User: How does a nanobody grip a surface where aromatic rings lie among charged side chains? The target is a KilA-N DNA-binding domain-containing protein from Gammaproteobacteria.

Target: MPAVEPILFAGVETLSLRQLDELNKLPKGTSFRWFKACVDQLHEGRDYHYLPADEQAEFIEQLKRAGQVYATSRHLVLLTRSGYQQMRSRSQG

Starting nanobody: QLQLVESGGGLVQAGGSMRLSCAASRNDPSLPMGWHRQAPGKQRELVAKIFVRRETYADSVKGRFTISRDNTKNTVYLQMNSLKVEDTAVYYCAADDLEKGVLYWGQGTQVTVSS

A model of the two together, with the target as the first chain:
């Protein structure tokens, strides 16, 4: 598969957990498990953005229609480059 | 597969305090959790929610209610201070499984505020 198209949010490029699994050719849910394992050490705003459904419903539906997030998503976590690098380094070591 | 058990409800006089607890059957520190309430004849409404360190409150309870989370016990709390008669409702714990996209509800606990 070609490279995934980043999601623009808060003026920066981000990737959803689905996109990270696809980009890295990982089983569905792998990037979410890595996020869960290190979320206490991540900083909201710098490393990830949390998009609750009651605040971002229209944007989330647009992302679902574009196939950028799973159709079952209710709330989203979008990783910045910093957040992805933190998650990747911890999964390696 | 996720179970939520609320406790702590009951009768309290206006101006009083009460603490609700919601124990989750799965240890997941990234699990978004929160409290909703439903008064007789009204729709269920959000009261407070928590994701990791981000807390959100309905305007009607801001400054009076505090949501908190103890990850060692997989439990979320709602501290309710300065209670008013209009806070009378059934309070429901909710959890939103981000991975599966499923919203789970507890069975509810009655809070009654008497004047």
């Amino acid at each position: 598969m070609p490279a995934v198209e980043p999601i623009l949010f808060a003026g920066v490029e981000t990737l959803s957990l689905r996109q990270l699994d696809e980009l890295n050719k990982l089983p569905k849910g792998t990037s979410f498990r890595w996020f869960k394992a290190c979320v206490d050490q991540l900083h909201e705003g710098r490393d990830y953005h949390y998009l609750p459904a009651d605040e971002q419903a229209e944007f989330i539906e647009q992302l679902k229609r574009a196939g950028q997030v799973y159709a079952t998503s209710r709330h989203l976590v979008l990783l910045t480059r910093s957040g992805y690098q933190q998650m990747r380094s911890r999964s390696q070591g | 597969q996720l179970q939520l058990v609320e406790s702590g409800g009951g009768l309290v006089q206006a101006g009083g305090s009460m603490r609700l607890s919601c124990a989750a059957s799965r240890n997941d520190p990234s699990l978004p959790m929160g409290w909703h309430r439903q008064a007789p004849g009204k729709q269920r409404e959000l009261v407070a929610k928590i994701f990791v360190r981000r807390e959100t409150y309905a305007d009607s309870v801001k400054g009076r209610f505090t949501i908190s989370r103890d990850n060692t016990k997989n439990t979320v709390y709602l501290q309710m201070n300065s209670l008013k008669v209009e806070d009378t409702a059934v309070y429901y714990c909710a959890a939103d499984d981000l991975e599966k996209g499923v919203l789970y509800w507890g069975q509810g606990t009655q809070v009654t505020v008497s004047s």

Advisor: It has to cover the rings while leaving the charges paired or in water. All structures here, and all judgments of whether binding rises, falls or holds, are computed rather than measured. Numbering runs sequentially along each chain, and each candidate is compared with its parent, the best design so far.

User: Does E99L push the binder's affinity up or down?

Advisor: Down, by prediction. In CDR3, glutamate touches target F32, while leucine also reaches target K28 and G29. These added contacts don't explain the loss.

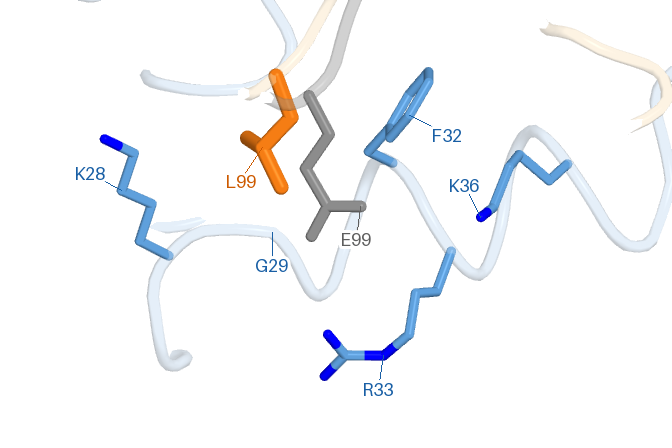
E99L near target K28, G29 and F32, with the old side chain gray, the new orange and target residues blue. Here and below, any dashes link polar atoms that lie close in one sampled model; only those that persist from model to model count as bonds in the text.

User: If F51R were made, would binding suffer?

Advisor: Yes, predicted binding suffers badly. This CDR2 phenylalanine nestles against target F35, Y48 and Y50, and with arginine no reliable complex emerges. The aromatic patch probably resists burying a charge.

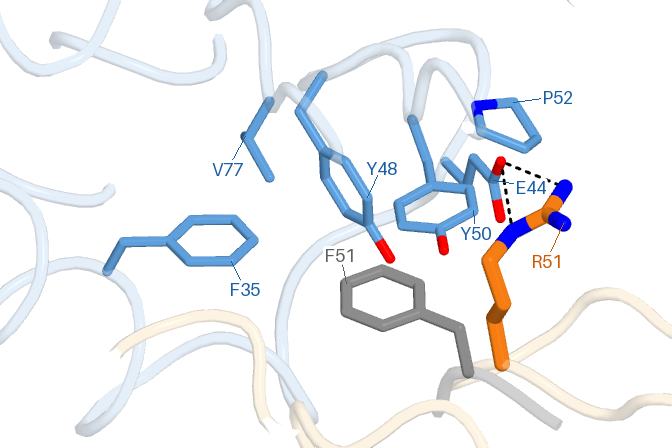
F51R near target F35, Y48 and Y50.

User: True or false: F51M/R54I and the parent bind about equally?

Advisor: False; it is predicted to bind far worse and cannot be placed with confidence. It removes both the F51 ring and binder R54's salt bridges to target E44 and E55, so either mutation could be responsible.

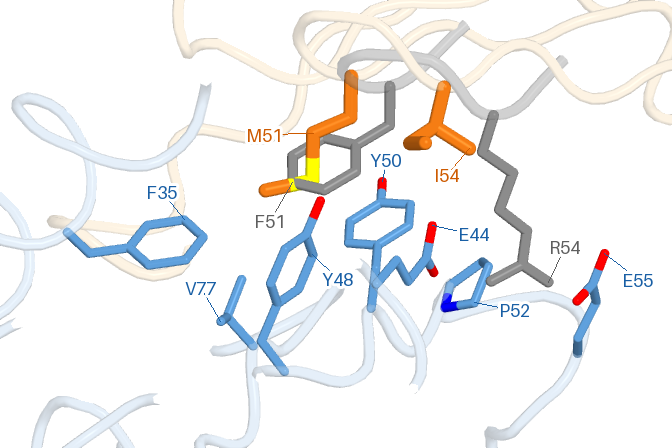
F51M/R54I near target F35, E44, Y50 and E55.

User: What does S30A do to the strength of the complex?

Advisor: Strengthens it in the model, so this candidate becomes the parent. In CDR1, serine touches target K36, and alanine adds target F35. A methyl group plausibly suits that ring better than a hydroxyl does.

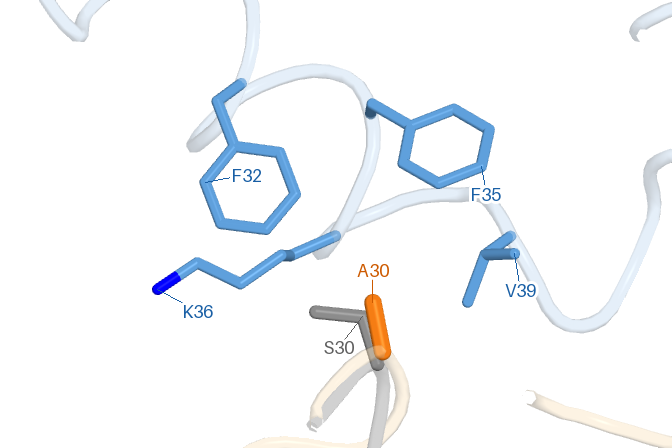
S30A near target F35 and K36.

User: Would P29E/R54Y move affinity up or down?

Advisor: Far down, by prediction, with no dependable binding geometry. In the parent, P29 rests against target V39 and R54 pairs with target glutamates. A charge beside valine and the missing arginine could each hurt.

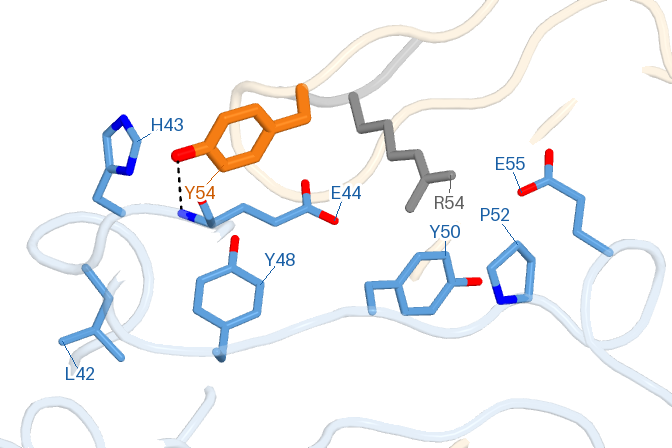
R54Y near target E44, Y50 and E55.

User: Would binding suffer with R54N/K100S?

Advisor: Yes, it is expected to. Asparagine hydrogen-bonds to target E44 but gives up arginine's salt bridges and its hold on target Y50. Binder K100 only grazes target T72, and serine finds no lasting partner. Position 54 seems the likelier cause, though it isn't isolated.

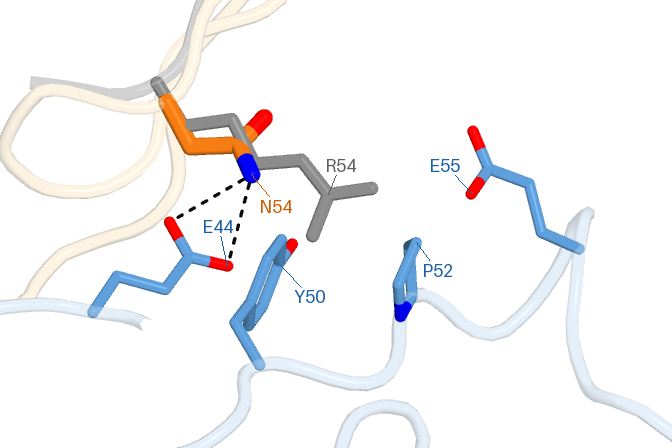
R54N near target E44, Y50 and E55.

User: Claim: A30F/F51Y binds about as well as the parent. True or false?

Advisor: False; modelled binding is far worse, and the placement is uncertain. Binder A30 and F51 both adjoin target F35, so enlarging them may crowd a close fit.

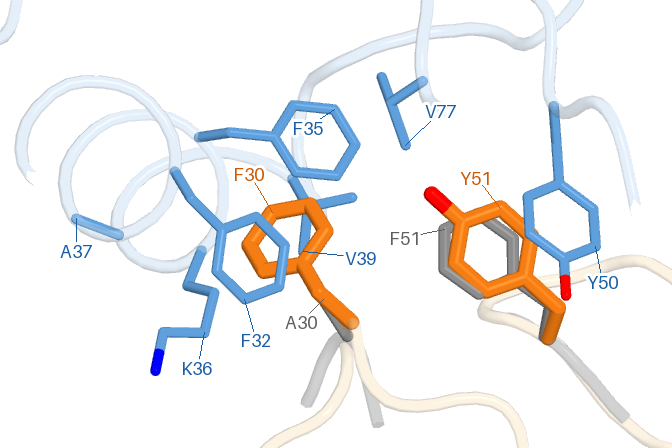
A30F/F51Y laid onto the parent's pose, near target F35, K36 and Y50.

User: What does A30L do to the complex?

Advisor: Weakens it greatly, by prediction. Leucine keeps alanine's contacts and adds target F32 and V39, but binder P29 loses target V39, and binder F51 loses target F35 and Y48. The extra bulk seems to pry its neighbours away.

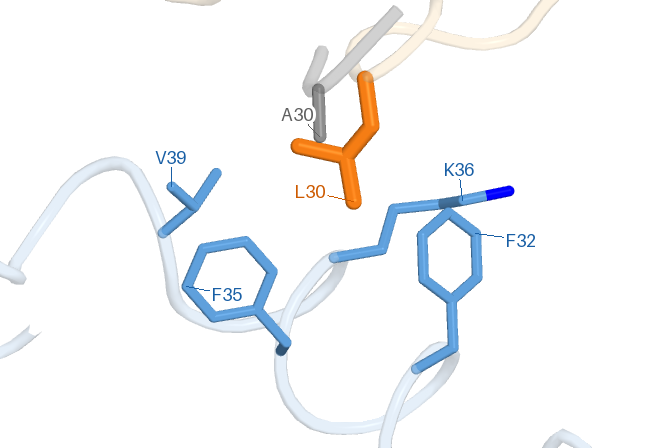
A30L near target F32, F35, K36 and V39.

User: Does L98M/L103H push affinity up or down?

Advisor: Sharply up in the model, and both mutations carry forward. Methionine retains leucine's contacts with target F32 and H75 and adds target L76, perhaps through its flexibility. Histidine lies against target R74 and hydrogen-bonds to it, where leucine only brushes it. The credit can't be divided.

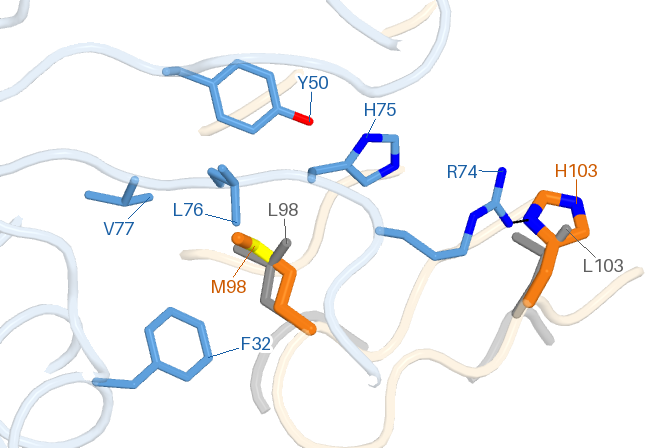
L98M/L103H near target F32, R74, H75 and L76.

User: If E99L/K100E were made, would binding suffer?

Advisor: No, predicted binding improves, making this the parent. Leucine keeps target F32, adds target G29 and Y70, and makes a backbone hydrogen bond to target T72. Position 100 trades a glancing contact for a salt bridge to target K28, while binder G101 bonds backbone to backbone with target T72. Since E99L alone is unfavourable in the starting design, K100E or the changed surroundings probably matter.

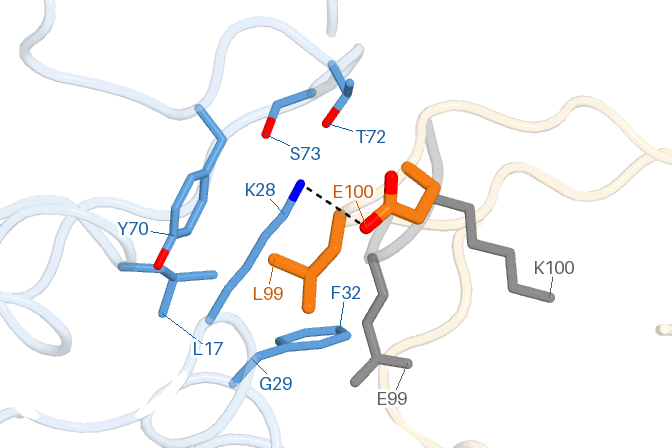
E99L/K100E near target K28, F32, Y70 and T72.

User: True or false: R53S and the parent bind about equally?

Advisor: False; it is expected to bind worse. This CDR2 arginine hydrogen-bonds to the backbone of target L42. Serine makes no stable contact, presumably being too short.

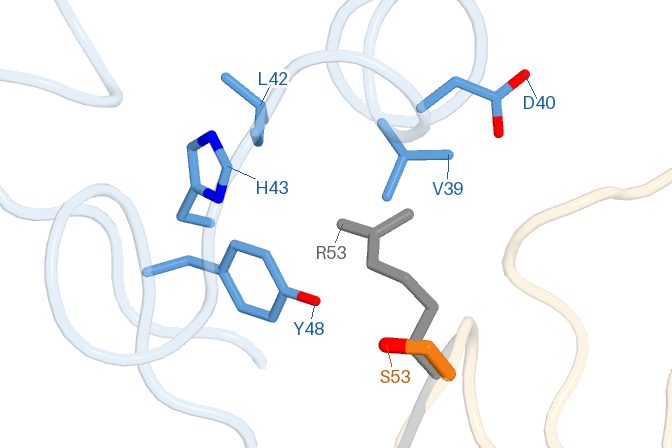
R53S near target D40 and L42.

User: How does M98E/E100K affect the strength of the complex?

Advisor: It greatly weakens the modelled complex. Glutamate 98 touches target S73 and H75, abandoning target F32, L76 and V77, and lysine 100 forfeits the bridge to target K28. Charge is likely a poor match for methionine's nonpolar niche, though both mutations may contribute.

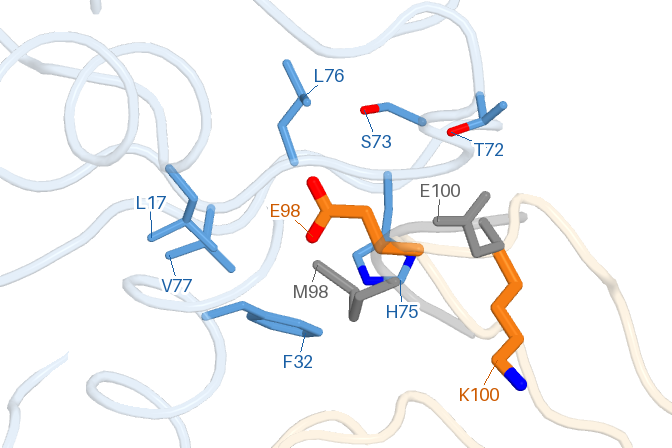
M98E/E100K near target F32, T72, H75 and L76.

User: Does E100S send affinity up or down?

Advisor: Neither, it seems from the prediction, so the parent stays. Serine merely skims target T72, the bridge to target K28 disappears, and binder L99 loses target Y70. The bridge thus looks dispensable, and removing lysine may be what matters in K100E.

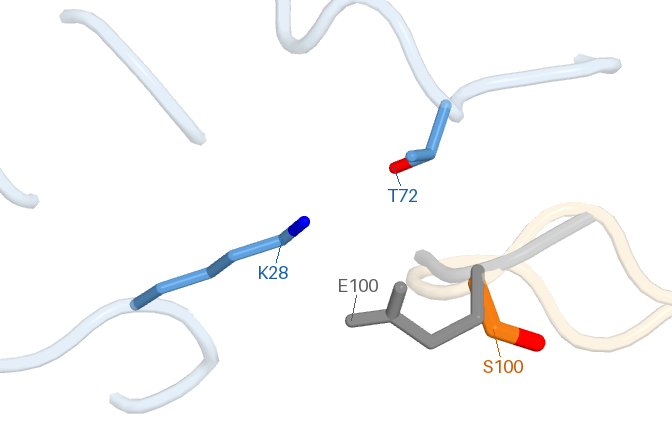
E100S near target K28 and T72.

User: Would binding suffer with M98V/H103Y?

Advisor: Yes, by prediction. Valine keeps target F32 and gains a backbone hydrogen bond with target R74, but loses target H75, L76 and V77. Tyrosine hydrogen-bonds to target R74, which histidine scarcely reaches in this parent. The lost packing may outweigh those gains.

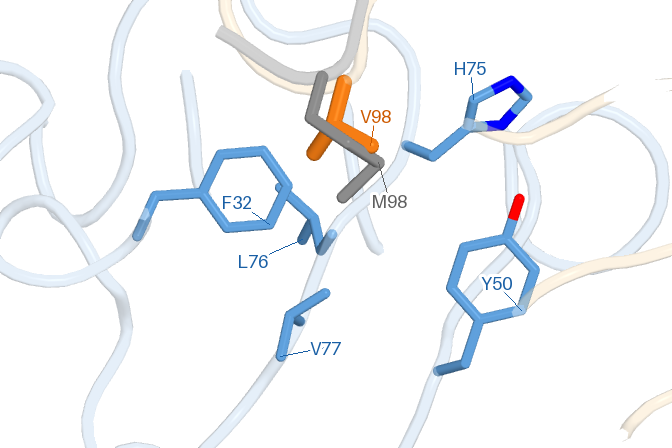
M98V near target F32, H75, L76 and V77.

User: Claim: P29I matches the parent in binding. True or false?

Advisor: False; computed binding is worse. Both residues touch target V39, so the contacts don't explain it. Proline may help hold CDR1 in shape.

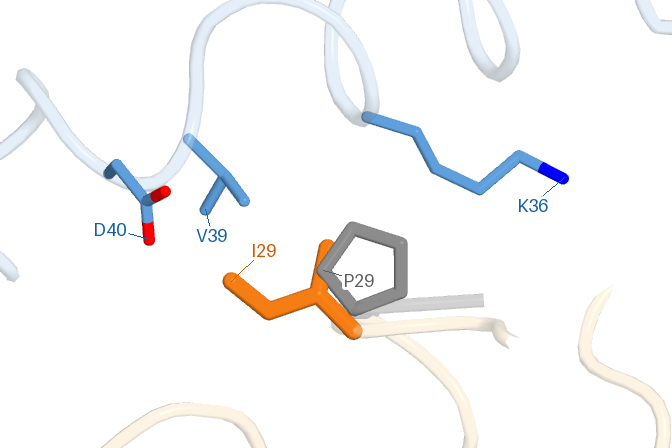
P29I near target V39.

User: What does T56Y/L99S do to the complex?

Advisor: Weakens it severely in the prediction, leaving no trustworthy arrangement. Serine removes the leucine that covers target G29, F32 and Y70, and tyrosine adds bulk where threonine just grazes target E55. Either could be costly.

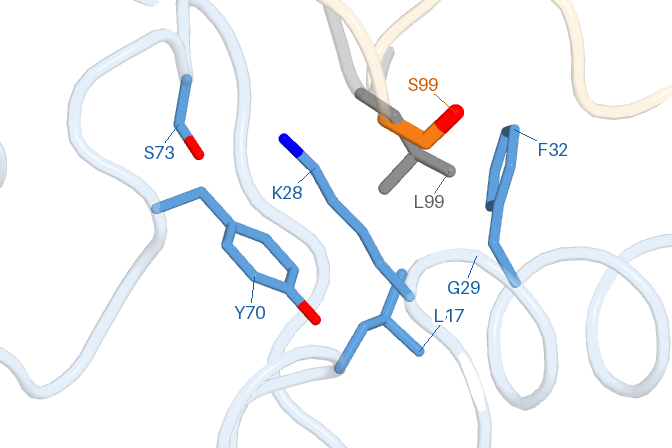
L99S near target G29, F32 and Y70.

User: Is affinity pushed up or down by R54F/G101W?

Advisor: Far down, by prediction, without a convincing docked position. Phenylalanine cannot form arginine's salt bridges, and tryptophan may disrupt glycine's close backbone approach to target T72.

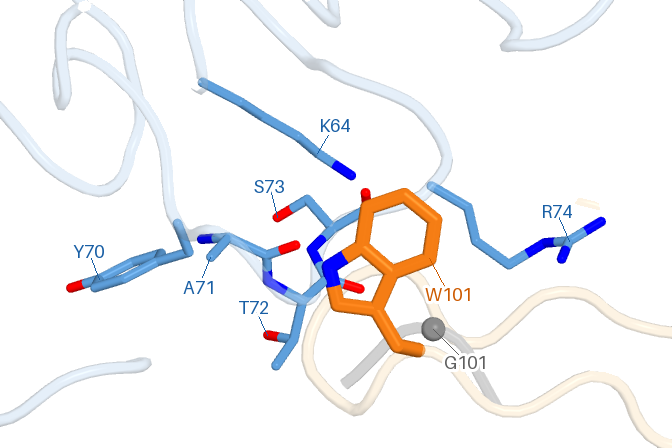
G101W laid onto the parent's pose, near target Y70, T72 and R74.

User: If R53M/D96I were made, would binding suffer?

Advisor: Yes, heavily in the model, which finds no reliable fit. In the parent, D96 forms a salt bridge with target R74 and a hydrogen bond with target H75, while R53 bonds to target L42. Nonpolar side chains presumably can't replace those links.

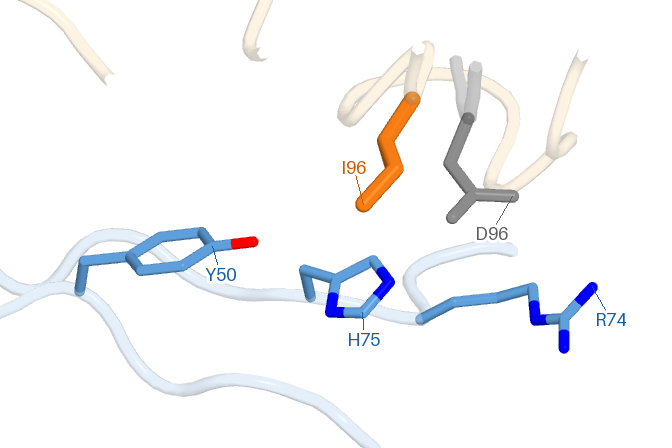
D96I near target Y50, R74 and H75.

User: Which design comes out best overall?

Advisor: The one carrying S30A/L98M/E99L/K100E/L103H, which is predicted to bind far better than the start, with a confidently modelled interface.

Final nanobody: QLQLVESGGGLVQAGGSMRLSCAASRNDPALPMGWHRQAPGKQRELVAKIFVRRETYADSVKGRFTISRDNTKNTVYLQMNSLKVEDTAVYYCAADDMLEGVHYWGQGTQVTVSS

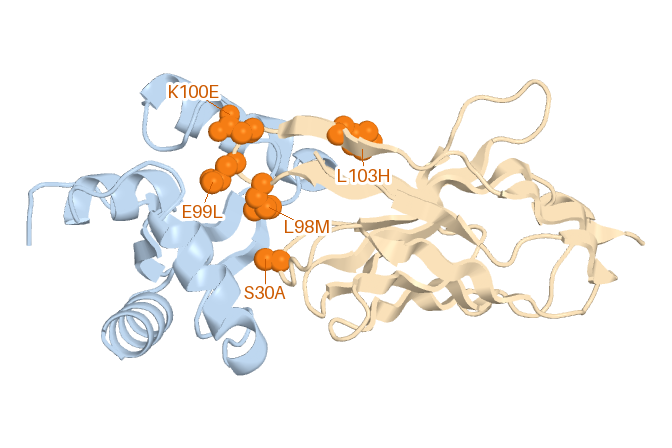
The whole final complex, with the target pale blue, the binder pale orange and side chains that differ from the start as orange spheres.

User: So what does this target want from a binder?

Advisor: The predictions favour closely fitted nonpolar side chains. That means phenylalanine at binder position 51 against target F35, Y48 and Y50, a small alanine at 30 and proline at 29. In CDR3, they favour methionine at 98 across target F32, H75, L76 and V77, with leucine at 99 and histidine at 103, although these gains appear only in paired mutations.

Around that core, they favour polar partners: binder R54 for target E44 and E55, and binder R53 for the target backbone. Binder D96 and G101 also look worth keeping, though, like R54, they are never changed alone. Position 100 accepts glutamate or serine.

The changes to avoid are bulk at 30, positive charge at 51 and, less certainly, a charged or shortened side chain at 98 or removal of the charges at 54 and 96. Extra contacts at one position are a poor bargain when they displace its neighbours.